Designing a minibinder against universal stress protein MJ0531

Target, MJ0531 from Methanocaldococcus jannaschii: MKKVFILLALKYYILNSIIRNGENLYKKIVIPTDGSDVSLEAAKHAINIAKEFDAEVYAIYVVDVSPFVGLPAEGSWELISELLKEEGQEALKKVKKMAEEWGVKIHTEMLEGVPANEIVEFAEKKKADLIVMGTTGKTGLERILLGSVAERVIKNAHCPVLVVKKPKKE

Starting binder, 67 residues: GEIVAILVFSNLVVAVDEDGDVYAYDLATDEEYDNFDYDVDIEDDWVYVEFYDYDSGYLYLHKAPRR

The two are predicted to dock like this:
Amino acid sequence: MKKVFILLALKYYILNSIIRNGENLYKKIVIPTDGSDVSLEAAKHAINIAKEFDAEVYAIYVVDVSPFVGLPAEGSWELISELLKEEGQEALKKVKKMAEEWGVKIHTEMLEGVPANEIVEFAEKKKADLIVMGTTGKTGLERILLGSVAERVIKNAHCPVLVVKKPKKE
Amino acid sequence: GEIVAILVFSNLVVAVDEDGDVYAYDLATDEEYDNFDYDVDIEDDWVYVEFYDYDSGYLYLHKAPRR
Repeated sequence: MKKVFILLALKYYILNSIIRNGENLYKKIVIPTDGSDVSLEAAKHAINIAKEFDAEVYAIYVVDVSPFVGLPAEGSWELISELLKEEGQEALKKVKKMAEEWGVKIHTEMLEGVPANEIVEFAEKKKADLIVMGTTGKTGLERILLGSVAERVIKNAHCPVLVVKKPKKE
Repeated sequence: GEIVAILVFSNLVVAVDEDGDVYAYDLATDEEYDNFDYDVDIEDDWVYVEFYDYDSGYLYLHKAPRR
């Protein structure tokens, strides 16, 4: 039967990938987080994948500078920037704790810029095999609403992207 | 049909064939998984899979390279 043969081939492919038959399916996974529950759920998925494939994780937080472009707000930006950096550090700490509890190698970085651009550029710099992120917006498929950041990352990334949503009661 | 994408959602490894049919294997149970719904868009370089897992209630969108 066609289905049985496909599932057997998939099982064989998985075993070869996990046993490191000369290739890893995933070596480097990027996790953008903003500290939201949705992004932390996505981080949990990424860490589970990293555990299964012995990949390392790069958790990143982007301080969004786009609201402040063109403003002559020298002192105001410094204060706002420090508050955003504190939130980012707390978000990255949560992801780092999750990864360490599962024995997954993790790096954390704080970036400044336009979030979607920074996420795509970071993934390219690290030669990431996967970006894993949460969603708050609309998708071109019927069941997911993507946020503007996730939509732009999917559109512009040159590596695979996984978007995760838990739709209710969480 | 020929497999055009292989992708991973948490414990599930998922294959998409050229006809848009989706097959899932659960790494944790070592068994076929079938408690899901899906929608697939196969393009020249990428396969987009929307995947709903009825057991967990998670909804996924995966952009995966076309094989």

The site has two parts. In one, the binder's last strand pairs backbone to backbone with the target strand running from V161 to K165. Binder Y58 and Y60 hydrogen-bond to target E41 and H45 on a neighbouring helix, while binder W46 rests against target H158 and C159. In the other, the binder's early strands cover a target helix bearing L7, L10, Y13 and I14, with salt bridges to nearby target lysines. All structures and binding outcomes here are computed predictions, and none comes from an assay.

Step 1. D30E+L61V+R67F gives about as good a predicted binder as the start, so the starting design stays. On the pairing strand, V61 keeps the backbone hydrogen bond to target V163 but gives up the leucine's packing against target L146 and I154. E30 only grazes target K11, where aspartate forms a salt bridge, while F67 at the binder's tail settles against target Y13. The gains and losses may offset one another.

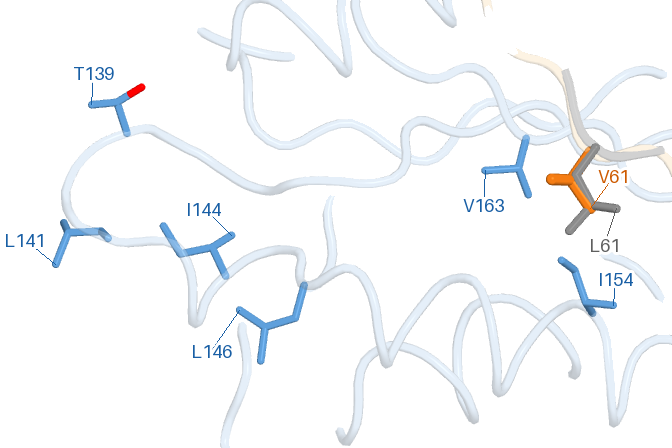
L61V near target L146, I154 and V163, with the old side chain in gray, the new one in orange and target residues in blue. The close-ups each come from a single predicted structure, whose polar contacts are dashed; only those that persist from model to model count as bonds in the text.

Step 2. D37R+Y38E+K63F makes a far poorer predicted binder and is dropped. The complex cannot be placed reliably, so only the old contacts offer clues. Binder D37 and Y38 have no lasting contact with the target, whereas K63 hydrogen-bonds to the backbone of target I154 and A157. A phenylalanine side chain cannot do that, which is a plausible cause, although the other changes could also disturb the binder's sheet.

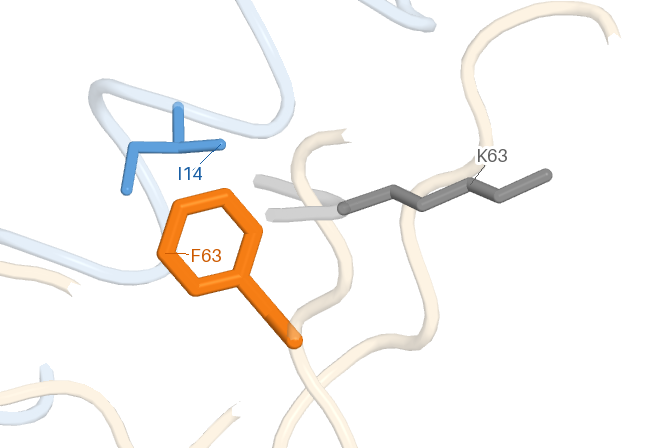
K63F near target I14, with the old binder laid onto the new pose.

Step 3. D30E+L61V+H62F+R67F yields a better predicted binder, which becomes the best design so far. It differs from step 1 only by H62F, so that change accounts for the gain in this background. On the pairing strand, histidine hydrogen-bonds to the backbone of target V161 and touches target L162. Phenylalanine gives up the hydrogen bond and lies against target L130, V161 and L162, a nonpolar patch that probably suits a nonpolar ring better.

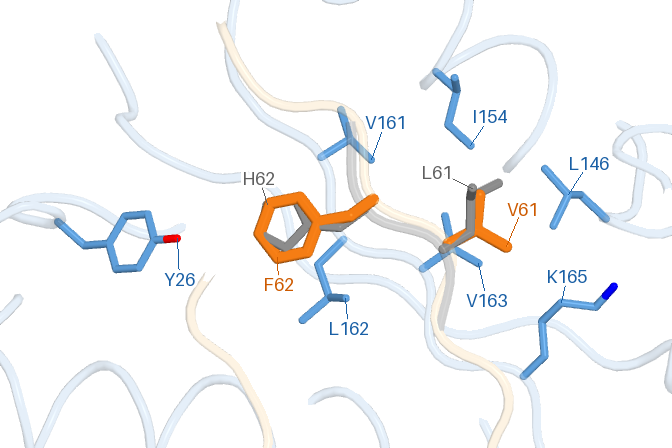
L61V and H62F with target L146, I154, V161, L162 and V163.

Step 4. With G1R+E50A+Y60H, the design is a much poorer predicted binder, and none of the changes is kept. H60 still hydrogen-bonds to target H45 and contacts target L162 and V164, but it lacks the tyrosine's packing against that histidine. Binder positions 1 and 50 have at most glancing contacts before or after. The smaller ring at 60 is therefore a reasonable suspect, though it is not tested alone.

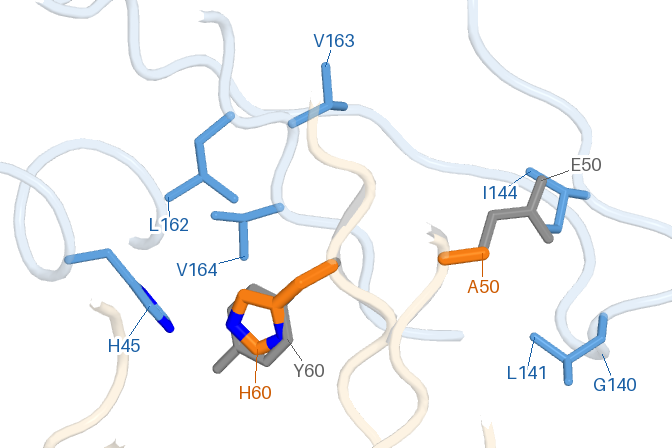
Y60H and E50A with target H45, L141, I144, L162 and V164.

Step 5. L7M+A28S+P65A produces a slightly better predicted binder, and all three changes carry forward. In the binder's first strand, M7 brushes target Y26 just as leucine does, and loop position 28 stays off the target. A65, at the end of the pairing strand, has less contact with target P160 than proline has. These contacts do not explain the small gain.

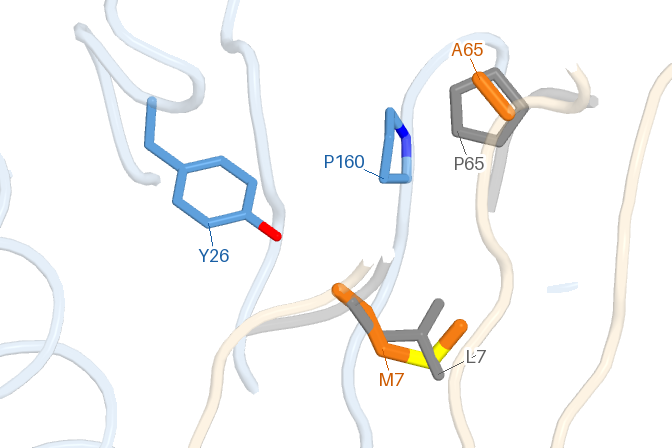
P65A and L7M with target P160 and Y26.

Step 6. E32D+D41Q+E50R+Y58R is a far poorer predicted binder than the best design so far. R58 replaces the tyrosine's hydrogen bond to target E41 with a salt bridge but loses contact with target V164. R50 reaches the backbone of target R143 and I144, at the price of putting positive charge near target K165. The shorter D32 loses the salt bridge to target K3, and binder position 41 remains out of contact. Lost packing and less favorable charges may both contribute.

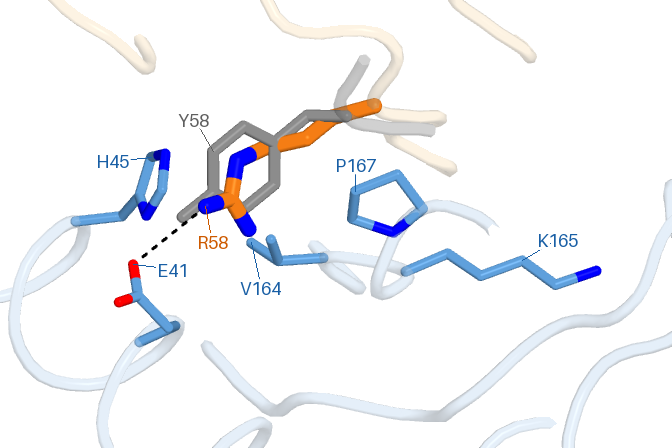
Y58R with target E41, H45, V164 and P167.

Step 7. E30D+V61L+F62H, which restores three starting residues, is probably a poorer predicted binder and is not kept. Either acid at binder position 30 pairs with target K11, and L61 adds packing against target I144 and I154. H62 regains its hydrogen bond to the backbone of target V161 but does not reach target L130. The likely decline agrees with step 3, suggesting that a nonpolar ring at 62 is worth more than that bond.

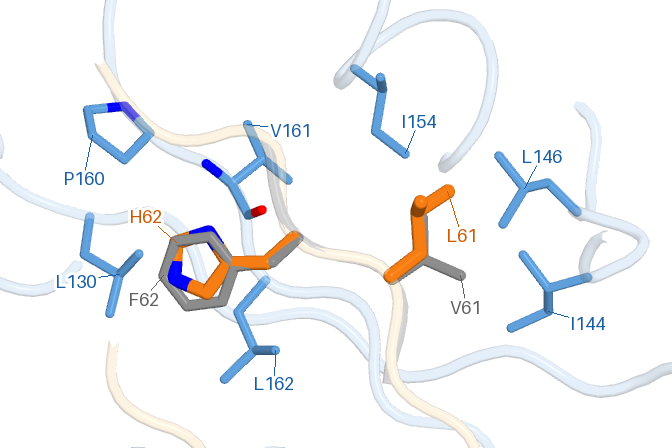
V61L and F62H with target L130, I144, L146, I154, V161 and L162.

Step 8. W46Y+Y58K+F67R gives a much poorer predicted binder and is set aside. No dependable model of the complex emerges. In the best design so far, binder W46 covers the target loop from H158 to P160, and binder Y58 hydrogen-bonds to target E41 while lying against target H45, V164 and P167. Binder F67 has no stable partner. Shrinking the ring at 46 and removing the one at 58 could each cost packing, and this step cannot separate them.

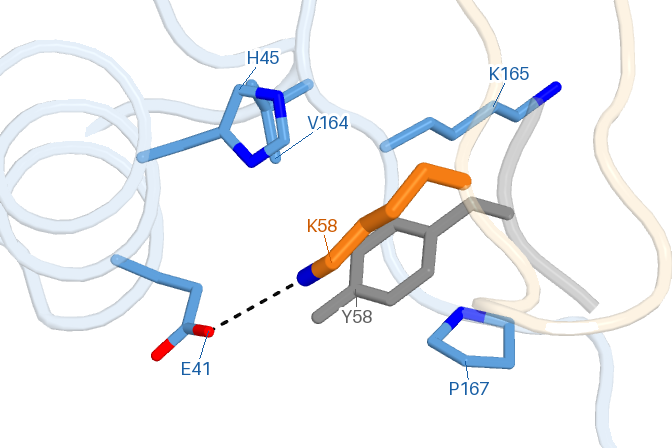
Y58K beside target E41, H45, V164 and P167.

Step 9. L27N+E50D+F62N also leaves a far poorer predicted binder, with no trustworthy placement on the target. Before the changes, binder loop residue L27 touches target I14, binder F62 lies against target L130 and L162, and binder E50 only skims target I144. Asparagine is small and polar, so it is probably a poor match for the nonpolar surfaces at 27 and 62. The loss cannot be assigned to any one change.

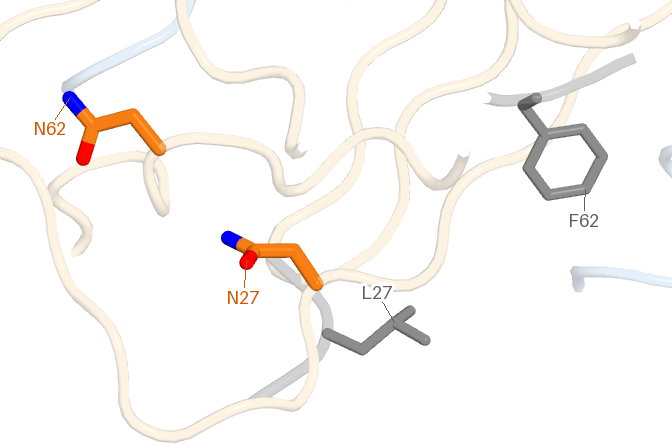
F62N and L27N, with the old binder laid onto the new pose and no target residue close enough to draw.

Step 10. E2D+A15V+Y58K results in a far poorer predicted binder and is discarded. Its bound position is too uncertain to give new contacts. Binder E2 has no regular partner, but A15 in the second strand sits against target L10, where a branched valine might crowd the helix. Y58K recurs from step 8, adding to the suspicion that a flexible, charged chain cannot replace the ring against target H45 and V164.

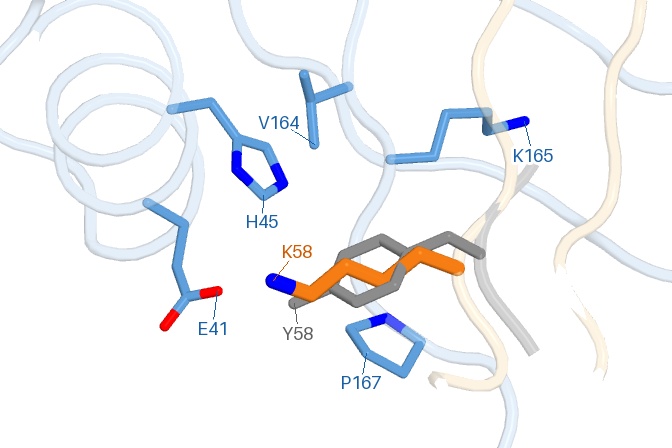
Y58K with target E41, H45, V164, K165 and P167.

Step 11. Y23D+Y25D+L27V+E50I is probably a poorer predicted binder, so the best design so far stands. In the binder's third strand, D23 keeps contact with target I6 but loses target K3, and D25 shifts from target L7 and K11 to K3, I6 and L7. V27 no longer reaches target I14, and I50 only grazes target L145. Binder V13 and A15 also lose their packing against target I14 and L10, respectively. Small acids may cover this largely nonpolar helix face less well than tyrosines do.

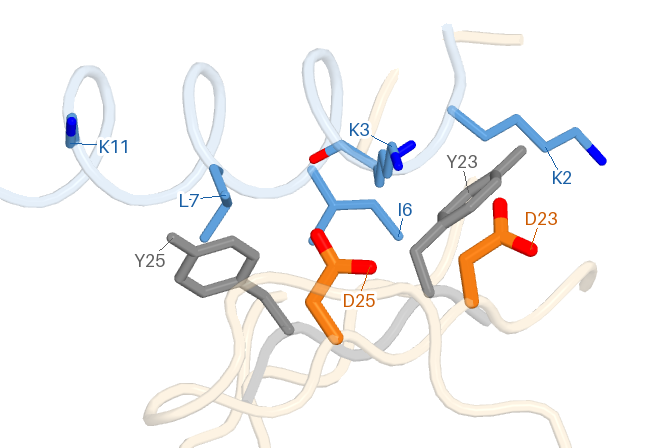
Y25D and Y23D with target K2, K3, I6, L7 and K11.

Step 12. N35Y+W46Y+Y58V makes a much poorer predicted binder and is dropped. Y46 loses the tryptophan's hold on target H158, C159 and P160. V58 cannot hydrogen-bond to target E41 and only brushes target H45, V164 and K165, while nearby binder Y60 also loses target H45. Binder position 35 stays clear of the target. The pattern suggests that the large rings at 46 and 58 support the strand pairing, though their shares are unknown.

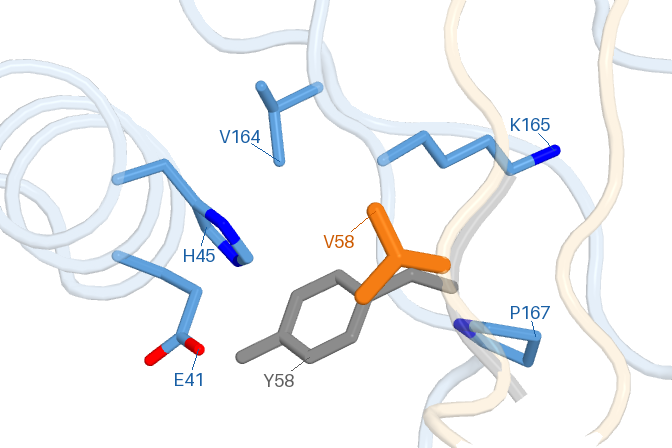
Y58V with target E41, H45, V164 and K165.

Step 13. F9A+D44E+S56T gives a slightly better predicted binder and becomes the best design so far. In the first strand, the bulky F9 has only marginal contact with target I49 and L162, whereas alanine sits against target L162. Neither E44 nor T56, both in binder loops, holds a target contact, and binder F62 loses its contact with target L130. The smaller residue at 9 may let the sheet seat more easily, but it is not tested alone.

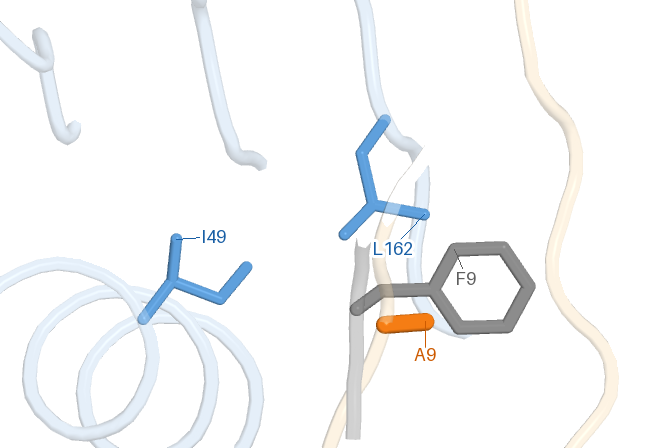
F9A with target I49 and L162.

Step 14. I6V+V8I+L27S is neither a better nor a poorer predicted binder, and it is not carried forward. In the first strand, binder V6 keeps target Y13 but loses target L10, and binder I8 keeps target F53 but loses both packing and a backbone hydrogen bond with target Y26. Binder position 27 is marginal before and after. New polar contacts, including a salt bridge from binder D39 to target R143, may make up the difference.

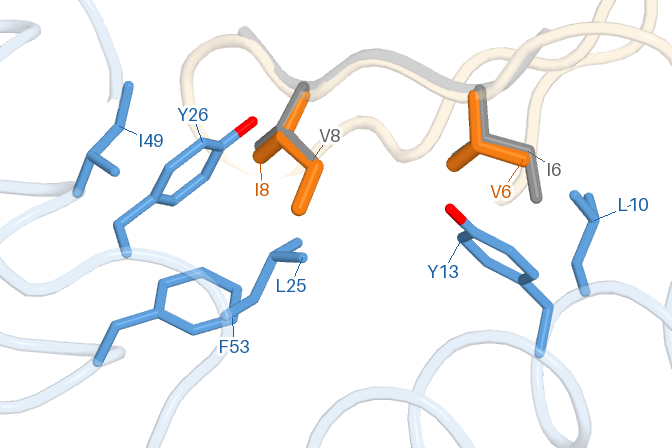
V8I and I6V with target L10, Y13, Y26 and F53.

Step 15. S10D+S28D+E30D+V61L gives a comparable predicted binder, leaving the best design so far unchanged. In the binder's loops, D10 only skirts target H45, N48 and I49, and D28 stays off the target. D30 forms a salt bridge with target K11 that E30 lacks here, and L61 adds packing against target V163. Elsewhere, binder V13 and Y25 lose contact with target L10. Together with step 1, this suggests that either of the residues tried at 30 and 61 is tolerated.

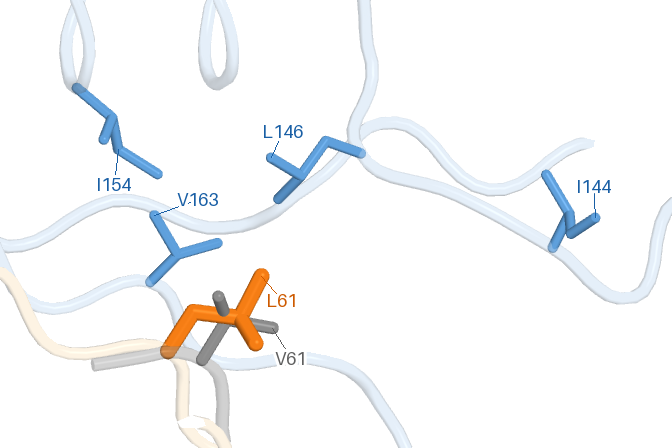
V61L with target I144, L146, I154 and V163.

The best design overall comes from step 13. It carries L7M+F9A+A28S+D30E+D44E+S56T+L61V+H62F+P65A+R67F and is a far better predicted binder than the start, with a confidently modelled interface.

Final binder: GEIVAIMVASNLVVAVDEDGDVYAYDLSTEEEYDNFDYDVDIEEDWVYVEFYDYDTGYLYVFKAARF

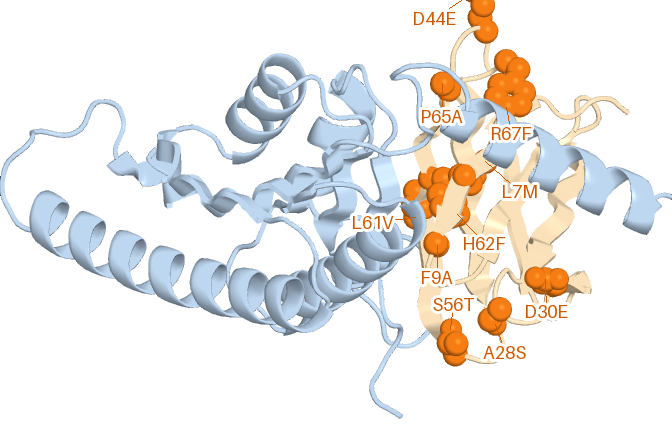
The final complex, with the target in pale blue, the binder in pale orange and side chains that differ from the start as orange spheres.

The predictions favor a binder that extends the target's sheet, with binder positions 59, 61 and 63 pairing with the backbone of target K165, V163 and V161. The clearest side-chain preference is phenylalanine over histidine at 62, against target L162. They also favor tyrosines at 58 and 60, which combine ring packing with hydrogen bonds to target E41 and H45, tryptophan at 46 over target H158 to P160, and lysine at 63 to bond with the backbone of target I154 and A157. These preferences are inferred from grouped changes, so they are less certain individually.

On the target helix around L10 and I14, the predictions favor nonpolar cover from binder positions 6 and 13 and, more tentatively, tyrosines at 23 and 25. A branched nonpolar residue at binder position 8 meets target F53. Alanine suffices at 9, leucine or valine serves at 61, and either acid serves at 30. The changes to avoid are those that accompany the large predicted losses: smaller or non-aromatic residues at 46, 58 and 60, a small polar residue at 62, a nonpolar ring at 63, and positive charge at 50 beside target K165.